Side-chain requirements of an antibody interface on a DUF4240 domain-containing protein

The surface covered by this antibody Fv is mostly helical. It joins a stretch near the N terminus of the target, a DUF4240 domain-containing protein from Bacteroidota, to a short segment much later in the chain, and it mixes charged and polar side chains with small alanines. All structures and binding effects described here are computed, and none has been measured.

Target sequence: MDKKEFWQIIEAAKTAAHGDQQRQEAALIRHLAQLEPEQIVGFECRLREYLLEADHFHIMAAQKIIDGYVSDDPYLYFRCWLIGQGETVFTNALQNADSLASVMDEGYQNFEELLYVATKAFEQRTGKTEEDDTFPRNVASTQGLDYDLGSETKGEDWTESQLPKLLPKLWKKFGVA

Starting design: VH: QVQLQQSDAELVKPGASVKISCKASGYTLTHVNIHWVKQKPEQGLEWIGYIDLYSGKTKYNEKFKGKATLTADKSSSTAYMQLNSLTSEDSAVYFCKMVLIDYWGQGTTLTVSS VL: DIVMTQSQKFMSTSLGNRVSVTCKASQNVLKALAWFQQKPGQSPKTLIYSASVRDSGVPDRFTGSGSGTDFTLTINNVQSEDLAEYFCQQDLGLSLTFGGGTKLEIK

Backbone model:
């Protein structure tokens, strides 16, 4: 799926949600279910590419400051939330994770359901089950797009003592040694 | 801010054809399916079919094949429905709608009178 | 074709009561189910989509439930403005079918 099209879908659902994640999930599923099956697969593949792109130690550091804690599942769900905020927020955070200080007032952001919207839409569009080889997850796996592989996190690892200098705006707002 | 604006009411004679329009505005999407729905007084809603505004792909309810022809103008974001060989049974309010944002046009009343 | 059946054509209730409108699909439609309200002389208005998700601006006294073949729209604390006809719609595979409608009267 074209990057521009992907972000148009994400941002339309965010607008329709009016800050409610259940509504955002439903809007995504409803939108994707209007597409051809191949386009739904294309959305899943693009989503996984962005999840892998966001797998960076400075993004992990941002969550550590904001939430005080980072582990595999919460970190994946945080990146789902980040994608769900739209292209501008996502791109700014990848260039400088400290940019999240200006858009976040609360910790513990989680949008796990974003992982499932393409599969649910594909079922609705086609009537097929998840065991079918044409399903978005199965196609994405054959292309090597697997977000469960956290061992390839990009960038330089950090220690807790480095966080105030690494991300000073987030530290000022959320930091509590 | 999304709008579906339909053409004005029509009064036509039996045997004629009519073309009803539905203009979509207020959004930027790459895939828009415009569905058409018929409602007669005191009767339920009947799905006629849909058209993808950008690809021109259509799907019809079998009942309306040959009666309805769906077309689109991508440059103006407008869908059209032509109804042929009109009879009194075609007198109804016709809605266009999107499923994506679940939005309905205002309706176009068609009266077929001899 | 997927047939949507609303067995209740008319319902009568009093202000403040709870009413339930039912819709049955002839086959599994997952959660691809919406509910509409239509007042006389007006276009339908979406209440619920994806079986249970309220559309923006819809009062929380409207709730949708169910999946698969059996769906319910529940109206709690019925108000005078709820005098309308209620339709279900399925959209599985982009082939829409509608229930026959349920007219709600308020005494």
């Amino acid at each position: 799926m074209d990057k521009k099209e992907f972000w148009q879908i994400i941002e339309a659902a965010k607008t329709a949600a009016h800050g409610d994640q259940q509504r955002q999930e439903a809007a995504l599923i409803r939108h994707l279910a209007q597409l051809e099956p191949e386009q739904i697969v294309g959305f899943e593949c693009r989503l996984r590419e962005y999840l892998l792109e966001a797998d960076h130690f400075h993004i992990m550091a941002a969550q550590k400051i904001i939430d005080g804690y980072v582990s595999d599942d919460p970190y994946l769900y945080f990146r789902c939330w980040l994608i769900g905020q739209g292209e501008t927020v996502f791109t700014n955070a990848l260039q400088n994770a400290d940019s999240l200080a200006s858009v976040m007032d609360e910790g513990y952001q989680n949008f796990e359901e974003l992982l499932y919207v393409a599969t649910k839409a594909f079922e609705q569009r086609t009537g097929k089950t998840e065991e079918d080889d044409t399903f978005p997850r199965n196609v994405a796996s054959t292309q090597g797009l697997d977000y469960d592989l956290g061992s390839e996190t990009k960038g330089e690892d950090w220690t807790e003592s480095q966080l105030p200098k690494l991300l000073p705006k987030l530290w000022k707002k959320f930091g509590v040694a | 801010q999304v709008q579906l604006q339909q053409s004005d009411a029509e009064l036509v004679k039996p045997g004629a054809s009519v073309k009803i329009s539905c203009k979509a505005s207020g959004y930027t999407l790459t895939h828009v399916n415009i569905h058409w729905v018929k409602q007669k007084p005191e009767q339920g809603l009947e799905w006629i079919g849909y058209i993808d505004l950008y690809s021109g792909k259509t799907k019809y309810n079998e009942k309306f094949k040959g009666k309805a022809t769906l077309t689109a103008d991508k440059s103006s974001s407008t869908a059209y429905m032509q109804l042929n060989s009109l009879t009194s049974e075609d007198s109804a309010v016709y809605f266009c709608k999107m499923v994506l944002i679940d939005y309905w046009g205002q309706g176009t009343t068609l009266t077929v009178s001899s | 074709d997927i047939v949507m059946t609303q067995s209740q054509k008319f319902m009568s209730t009093s202000l403040g009561n709870r009413v339930s409108v039912t819709c049955k699909a002839s086959q599994n439609v997952l959660k691809a189910l919406a509910w509409f309200q239509q007042k006389p002389g007006q276009s339908p208005k979406t209440l619920i989509y994806s079986a249970s998700v309220r559309d923006s601006g819809v009062p929380d006294r409207f709730t949708g439930s169910g999946s698969g073949t059996d769906f319910t729209l529940t109206i709690n604390n019925v108000q005078s403005e709820d005098l309308a006809e209620y339709f279900c719609q399925q959209d599985l595979g982009l082939s829409l079918t509608f229930g026959g409608g349920t007219k709600l009267e308020i005494k």

Numbering runs sequentially along each chain, without an antibody scheme. Binder residues are marked heavy or light, and the others belong to the target.

In the starting model, heavy H31 hydrogen-bonds to target E5 and Q39, and heavy K57 forms a salt bridge with E36. In CDR-H3, heavy L100 rests against target H31 and heavy D102 pairs with R30. Light Y49 and V53 cover target A26, while CDR-L1 and CDR-L3 gather around Q124. Each variant is built on the best design so far and compared with it.

The first variant, heavy L29→F/H31→N, comes out far behind in the prediction. In this CDR-H1 pair, the leucine only grazes target A12 and H31, whereas the histidine bonds to E5 and Q39 and lies against L35. The variant cannot be placed reliably on the target, so its contacts are unknown, and this comparison cannot separate the two changes.

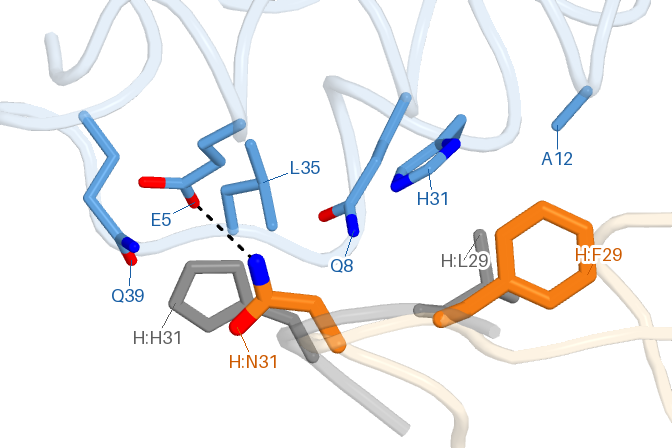
Heavy L29→F/H31→N near target E5, A12, H31, L35 and Q39, with old side chains in gray, new ones in orange and target residues in blue. Each close-up shows one of several predicted models, with close polar atoms joined by dashes; some don't hold up in repeat predictions, and the text doesn't count them.

With light L30→W, predicted binding is weaker. The CDR-L1 leucine lies against target E123 and Q124, and the tryptophan yields no dependable model of the complex. Its large, rigid ring may be hard to fit there.

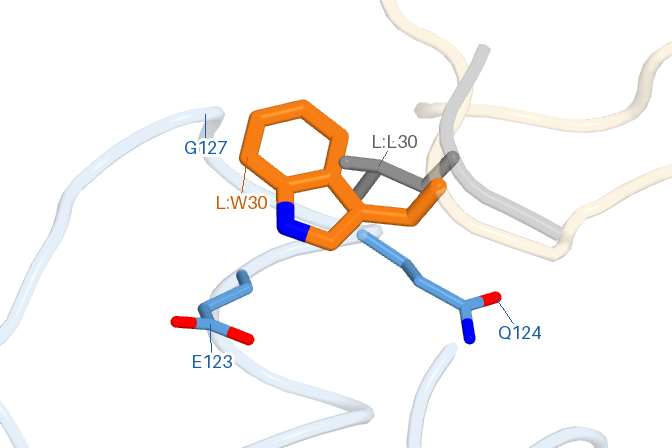
Light L30→W beside target E123, Q124 and G127.

Heavy H35→L/light L94→T makes the modelled interaction much weaker. Heavy H35 has no consistent contact with the target, while light L94 in CDR-L3 touches Q34 and R125. The variant's placement is uncertain. A shorter, more polar threonine could forfeit that packing, but replacing the histidine could equally disturb the support beneath the loops.

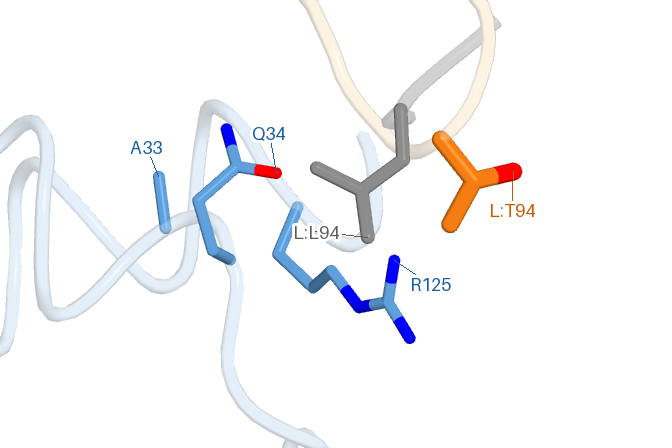
Light L94→T near target A33, Q34 and R125.

The pairing heavy L100→T/light L30→G falls behind in the prediction. The threonine still meets target H31 and also touches Q34, but the glycine gives up the contacts with E123 and Q124, and light A32 loses Q124 too. New contacts appear between heavy T30 and target Q8, and between light D91 and R30. Both changes remove hydrophobic surface, which plausibly outweighs those gains.

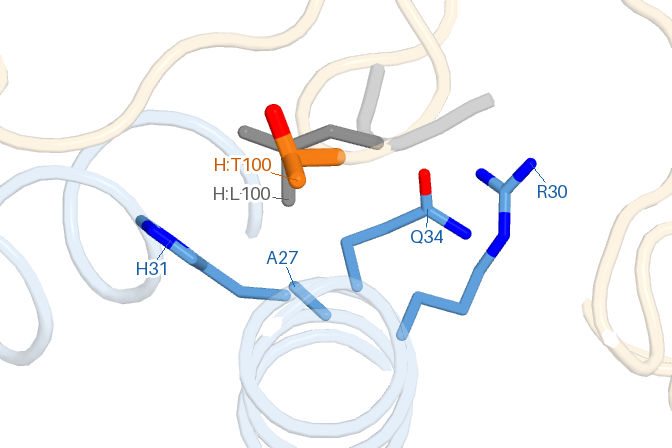
Heavy L100→T among target A27, R30, H31 and Q34.

For heavy D102→K, predicted binding is much weaker. The aspartate forms a salt bridge with target R30, and lysine would bring a positive charge toward that arginine. No trustworthy complex emerges, consistent with attraction turning into repulsion.

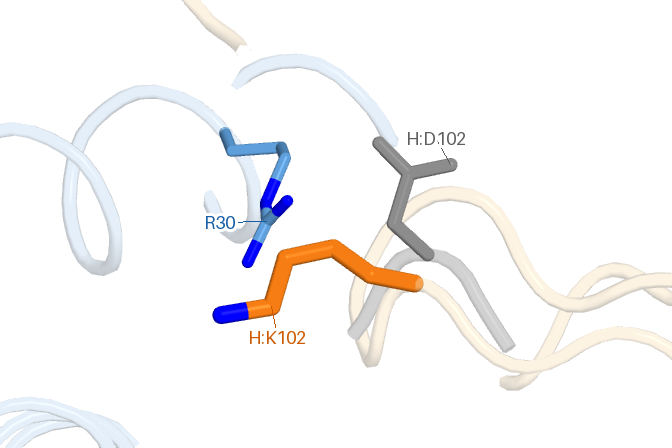
Heavy D102→K beside target R30, with the variant laid onto the earlier design's pose.

Light S56→R/L92→W lands far behind in the prediction. The CDR-L2 serine only brushes target H18 and R23, and the CDR-L3 leucine rests on Q124. An arginine might be repelled by R23, or a tryptophan might crowd Q124, but the binding geometry is too uncertain to tell.

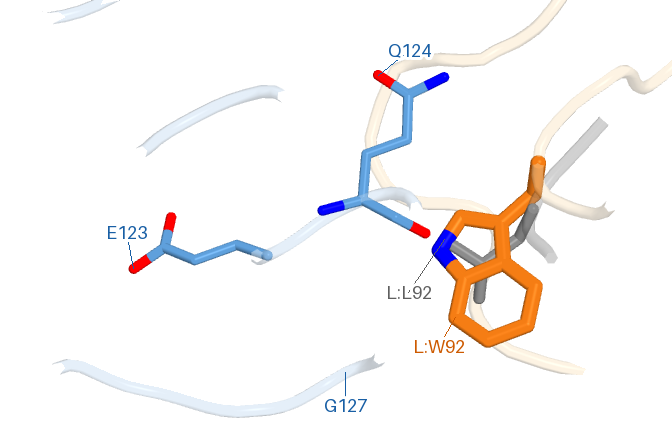
Light L92→W near target E123, Q124 and G127.

The modelled interaction weakens sharply with light G93→D. This glycine makes a main-chain hydrogen bond to the backbone of target Q124, and the aspartate variant finds no reliable placement. Glycine allows close approach and unusual backbone angles, either of which a side chain could compromise.

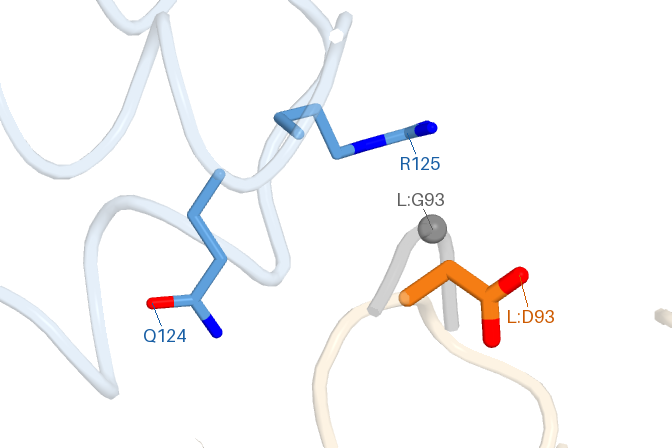
Light G93→D beside target Q124 and R125.

Heavy L100→F comes out ahead in the prediction. Where leucine touches only target H31, phenylalanine also reaches A12, A13 and A27. The small alanines probably leave a hydrophobic space that the ring fills better. Elsewhere, heavy H35 bonds to target Q34, light S56 meets H18 and light D91 pairs with R30, while light L30, A32 and R54 lose contacts with E123, Q124 and R23, respectively. This variant becomes the best design so far.

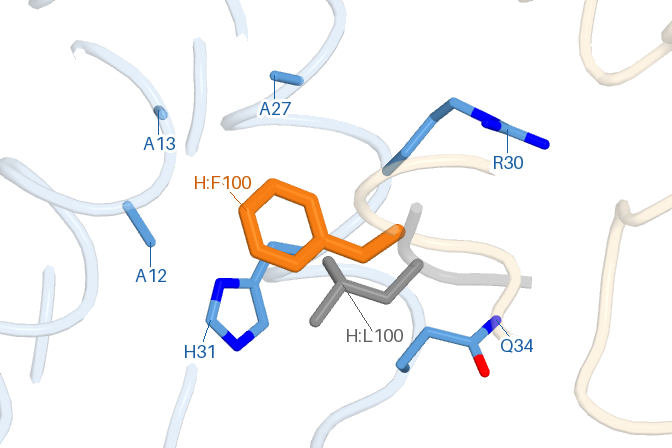
Heavy L100→F among target A12, A13, A27, R30, H31 and Q34.

On that background, heavy D102→E/light L94→F gives much weaker predicted binding. The glutamate keeps the salt bridge to target R30, and the phenylalanine keeps R125 but loses Q34. Heavy F100 slips away from target A13, light S56 leaves H18, and a backbone bond to Q124 passes from light L92 to G93, while light R54 regains R23. The two larger side chains may shift the fit, although these modest differences do not fully explain so large a drop.

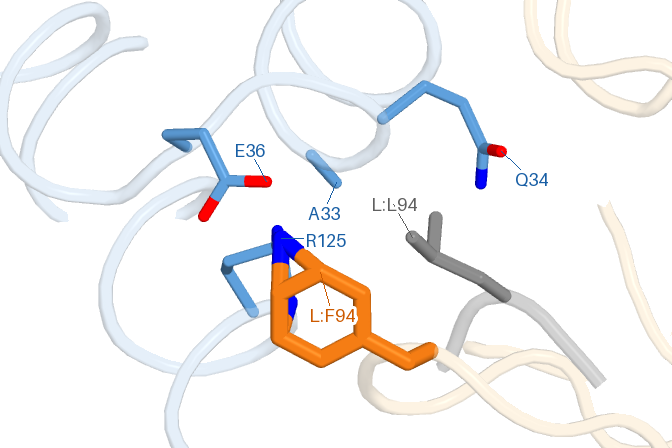
Light L94→F near target A33, Q34, E36 and R125.

The prediction puts light V53→D/D91→Y far behind. The valine lies against target Q22, R23 and A26, and the aspartate at light 91 pairs with R30 while its backbone bonds to Q124. The variant has no convincing bound arrangement. Placing a charge against an alanine and removing a partner of R30 are both plausible costs.

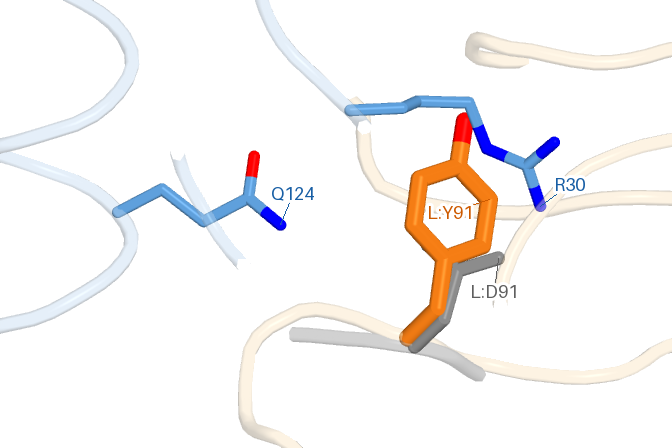
Light D91→Y near target R30 and Q124, with the variant laid onto the earlier design's pose.

With light L92→Y, the modelled interaction gets stronger. Like the leucine, the tyrosine lies against target Q124 and bonds to it through the backbone. Heavy F100 gains target R30 and loses A13, and heavy N33 and H35 lose hydrogen bonds to Q34. A flat ring may cover the glutamine better, but the contacts offer no clear explanation. The tyrosine is carried forward alongside heavy F100.

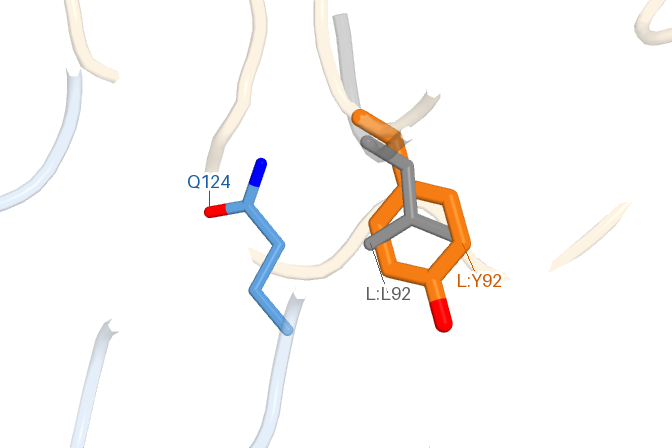
Light L92→Y beside target Q124.

Heavy H31→N, now made alone, leaves predicted binding about the same. Asparagine reproduces the histidine's hydrogen bond to target E5, backbone bond to target H31 and contact with L35. This points to heavy L29→F as the likelier problem in the first variant, although the background has since changed. The histidine stays.

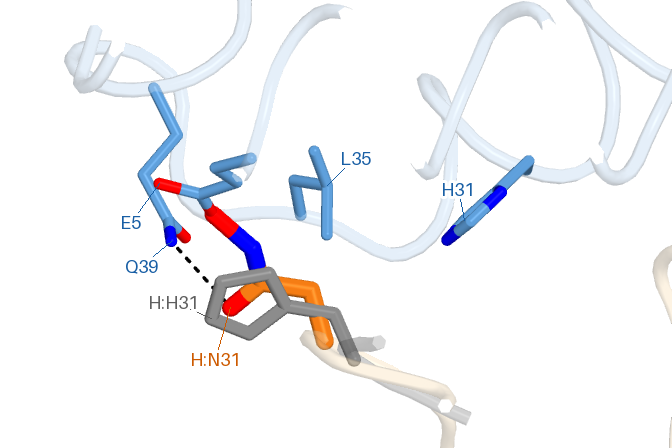
Heavy H31→N among target E5, H31, L35 and Q39.

Predicted binding is far weaker for light S50→R/L94→K. The serine sits at the edge of contact with target A26 and R30, and the leucine touches Q34. No dependable complex is obtained. Both changes add long, positive side chains near target arginines, R30 and R125, so repulsion or crowding could arise at either site.

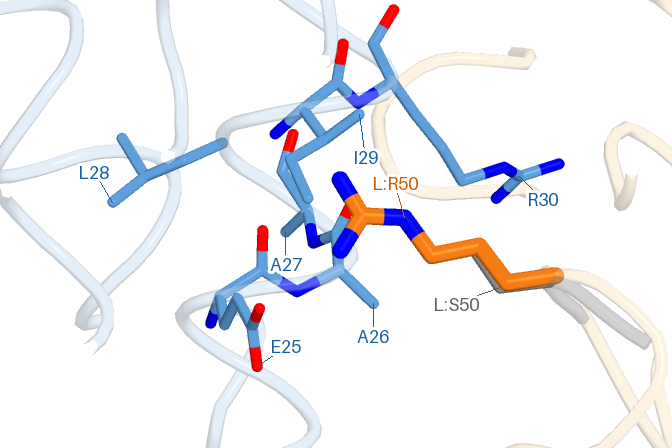
Light S50→R near target A26, A27 and R30, with the variant laid onto the earlier design's pose.

Heavy V99→T finishes about level in the prediction. Threonine, similar in shape to valine, keeps the backbone hydrogen bond to target R30 and adds a bond to Q34. That bond may only repay the cost of taking a hydroxyl out of water. The valine is retained.

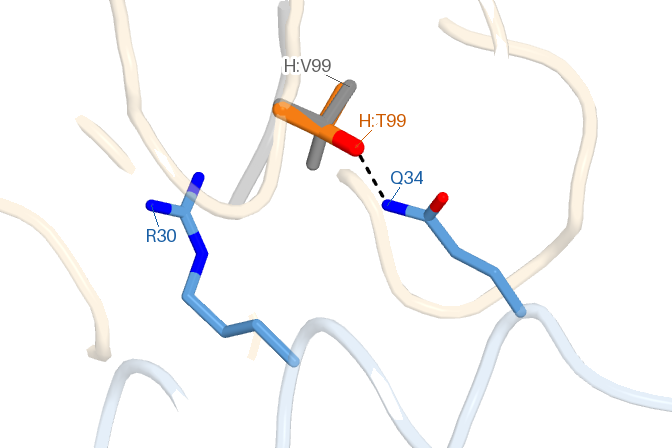
Heavy V99→T beside target R30 and Q34.

Under heavy V99→P/light S56→D, the modelled interaction becomes much weaker. Proline preserves the backbone bond to target R30 and touches Q34, while aspartate keeps the serine's contact with H18 and adds a salt bridge to R23. These apparently favorable contacts do not account for the result. Proline may strain CDR-H3, or the aspartate may be costly to desolvate.

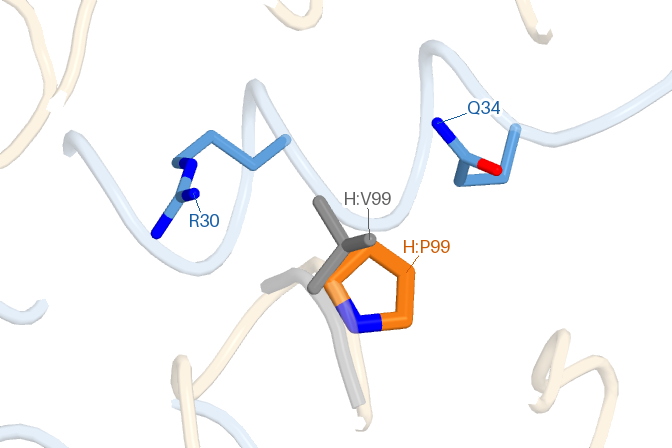
Heavy V99→P beside target R30 and Q34.

Light Y49→M/S56→Q yields stronger predicted binding. The framework tyrosine touches target R23, A26 and R30, whereas methionine touches only A26. Glutamine keeps the contact with target H18 and adds a hydrogen bond to it. Its longer reach may help, as may a more flexible side chain at light 49, but neither change is tested alone. Both are kept.

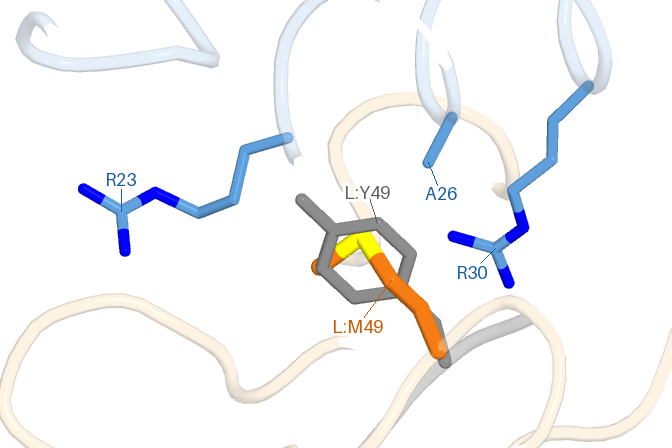
Light Y49→M near target R23, A26 and R30.

The best design overall therefore carries heavy L100→F and light Y49→M/S56→Q/L92→Y. It comes out far ahead of the starting design in the prediction, and its interface is modelled with confidence.

Final design: VH: QVQLQQSDAELVKPGASVKISCKASGYTLTHVNIHWVKQKPEQGLEWIGYIDLYSGKTKYNEKFKGKATLTADKSSSTAYMQLNSLTSEDSAVYFCKMVFIDYWGQGTTLTVSS VL: DIVMTQSQKFMSTSLGNRVSVTCKASQNVLKALAWFQQKPGQSPKTLIMSASVRDQGVPDRFTGSGSGTDFTLTINNVQSEDLAEYFCQQDYGLSLTFGGGTKLEIK

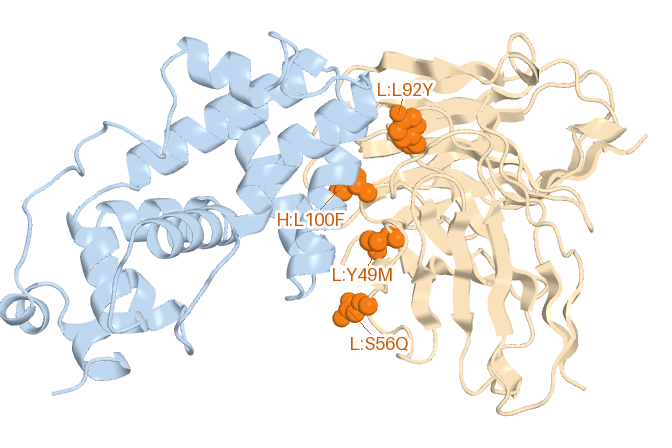
The whole final complex, with the target in pale blue, the binder in pale orange and side chains that differ from the start as orange spheres.

Taken together, the predictions favor a binder that holds target R30, the surface around A12 and H31, and Q124. Target R30 is met by aspartates at heavy 102 and light 91, with charge reversal at heavy 102 strongly disfavored. The neighboring patch prefers phenylalanine to leucine at heavy 100. Around target Q124, the models favor tyrosine at light 92, glycine at light 93 and leucine at light 30, with backbone hydrogen bonds securing CDR-L3. Heavy 31 accepts histidine or asparagine as a partner for target E5, and heavy 99 accepts valine or threonine.

Less certain, because it rests on paired changes, is the preference for methionine at light 49 against target A26, glutamine at light 56 against H18, and leucine at light 94 against Q34 and R125. The predictions argue against tryptophan at light 30 and aspartate at light 93. More tentatively, they discourage added positive charge near the target's arginines, extra bulk at heavy 29, and variants that shrink the hydrophobic side chains at the interface. A new hydrogen bond or salt bridge does not by itself ensure stronger predicted binding on this surface.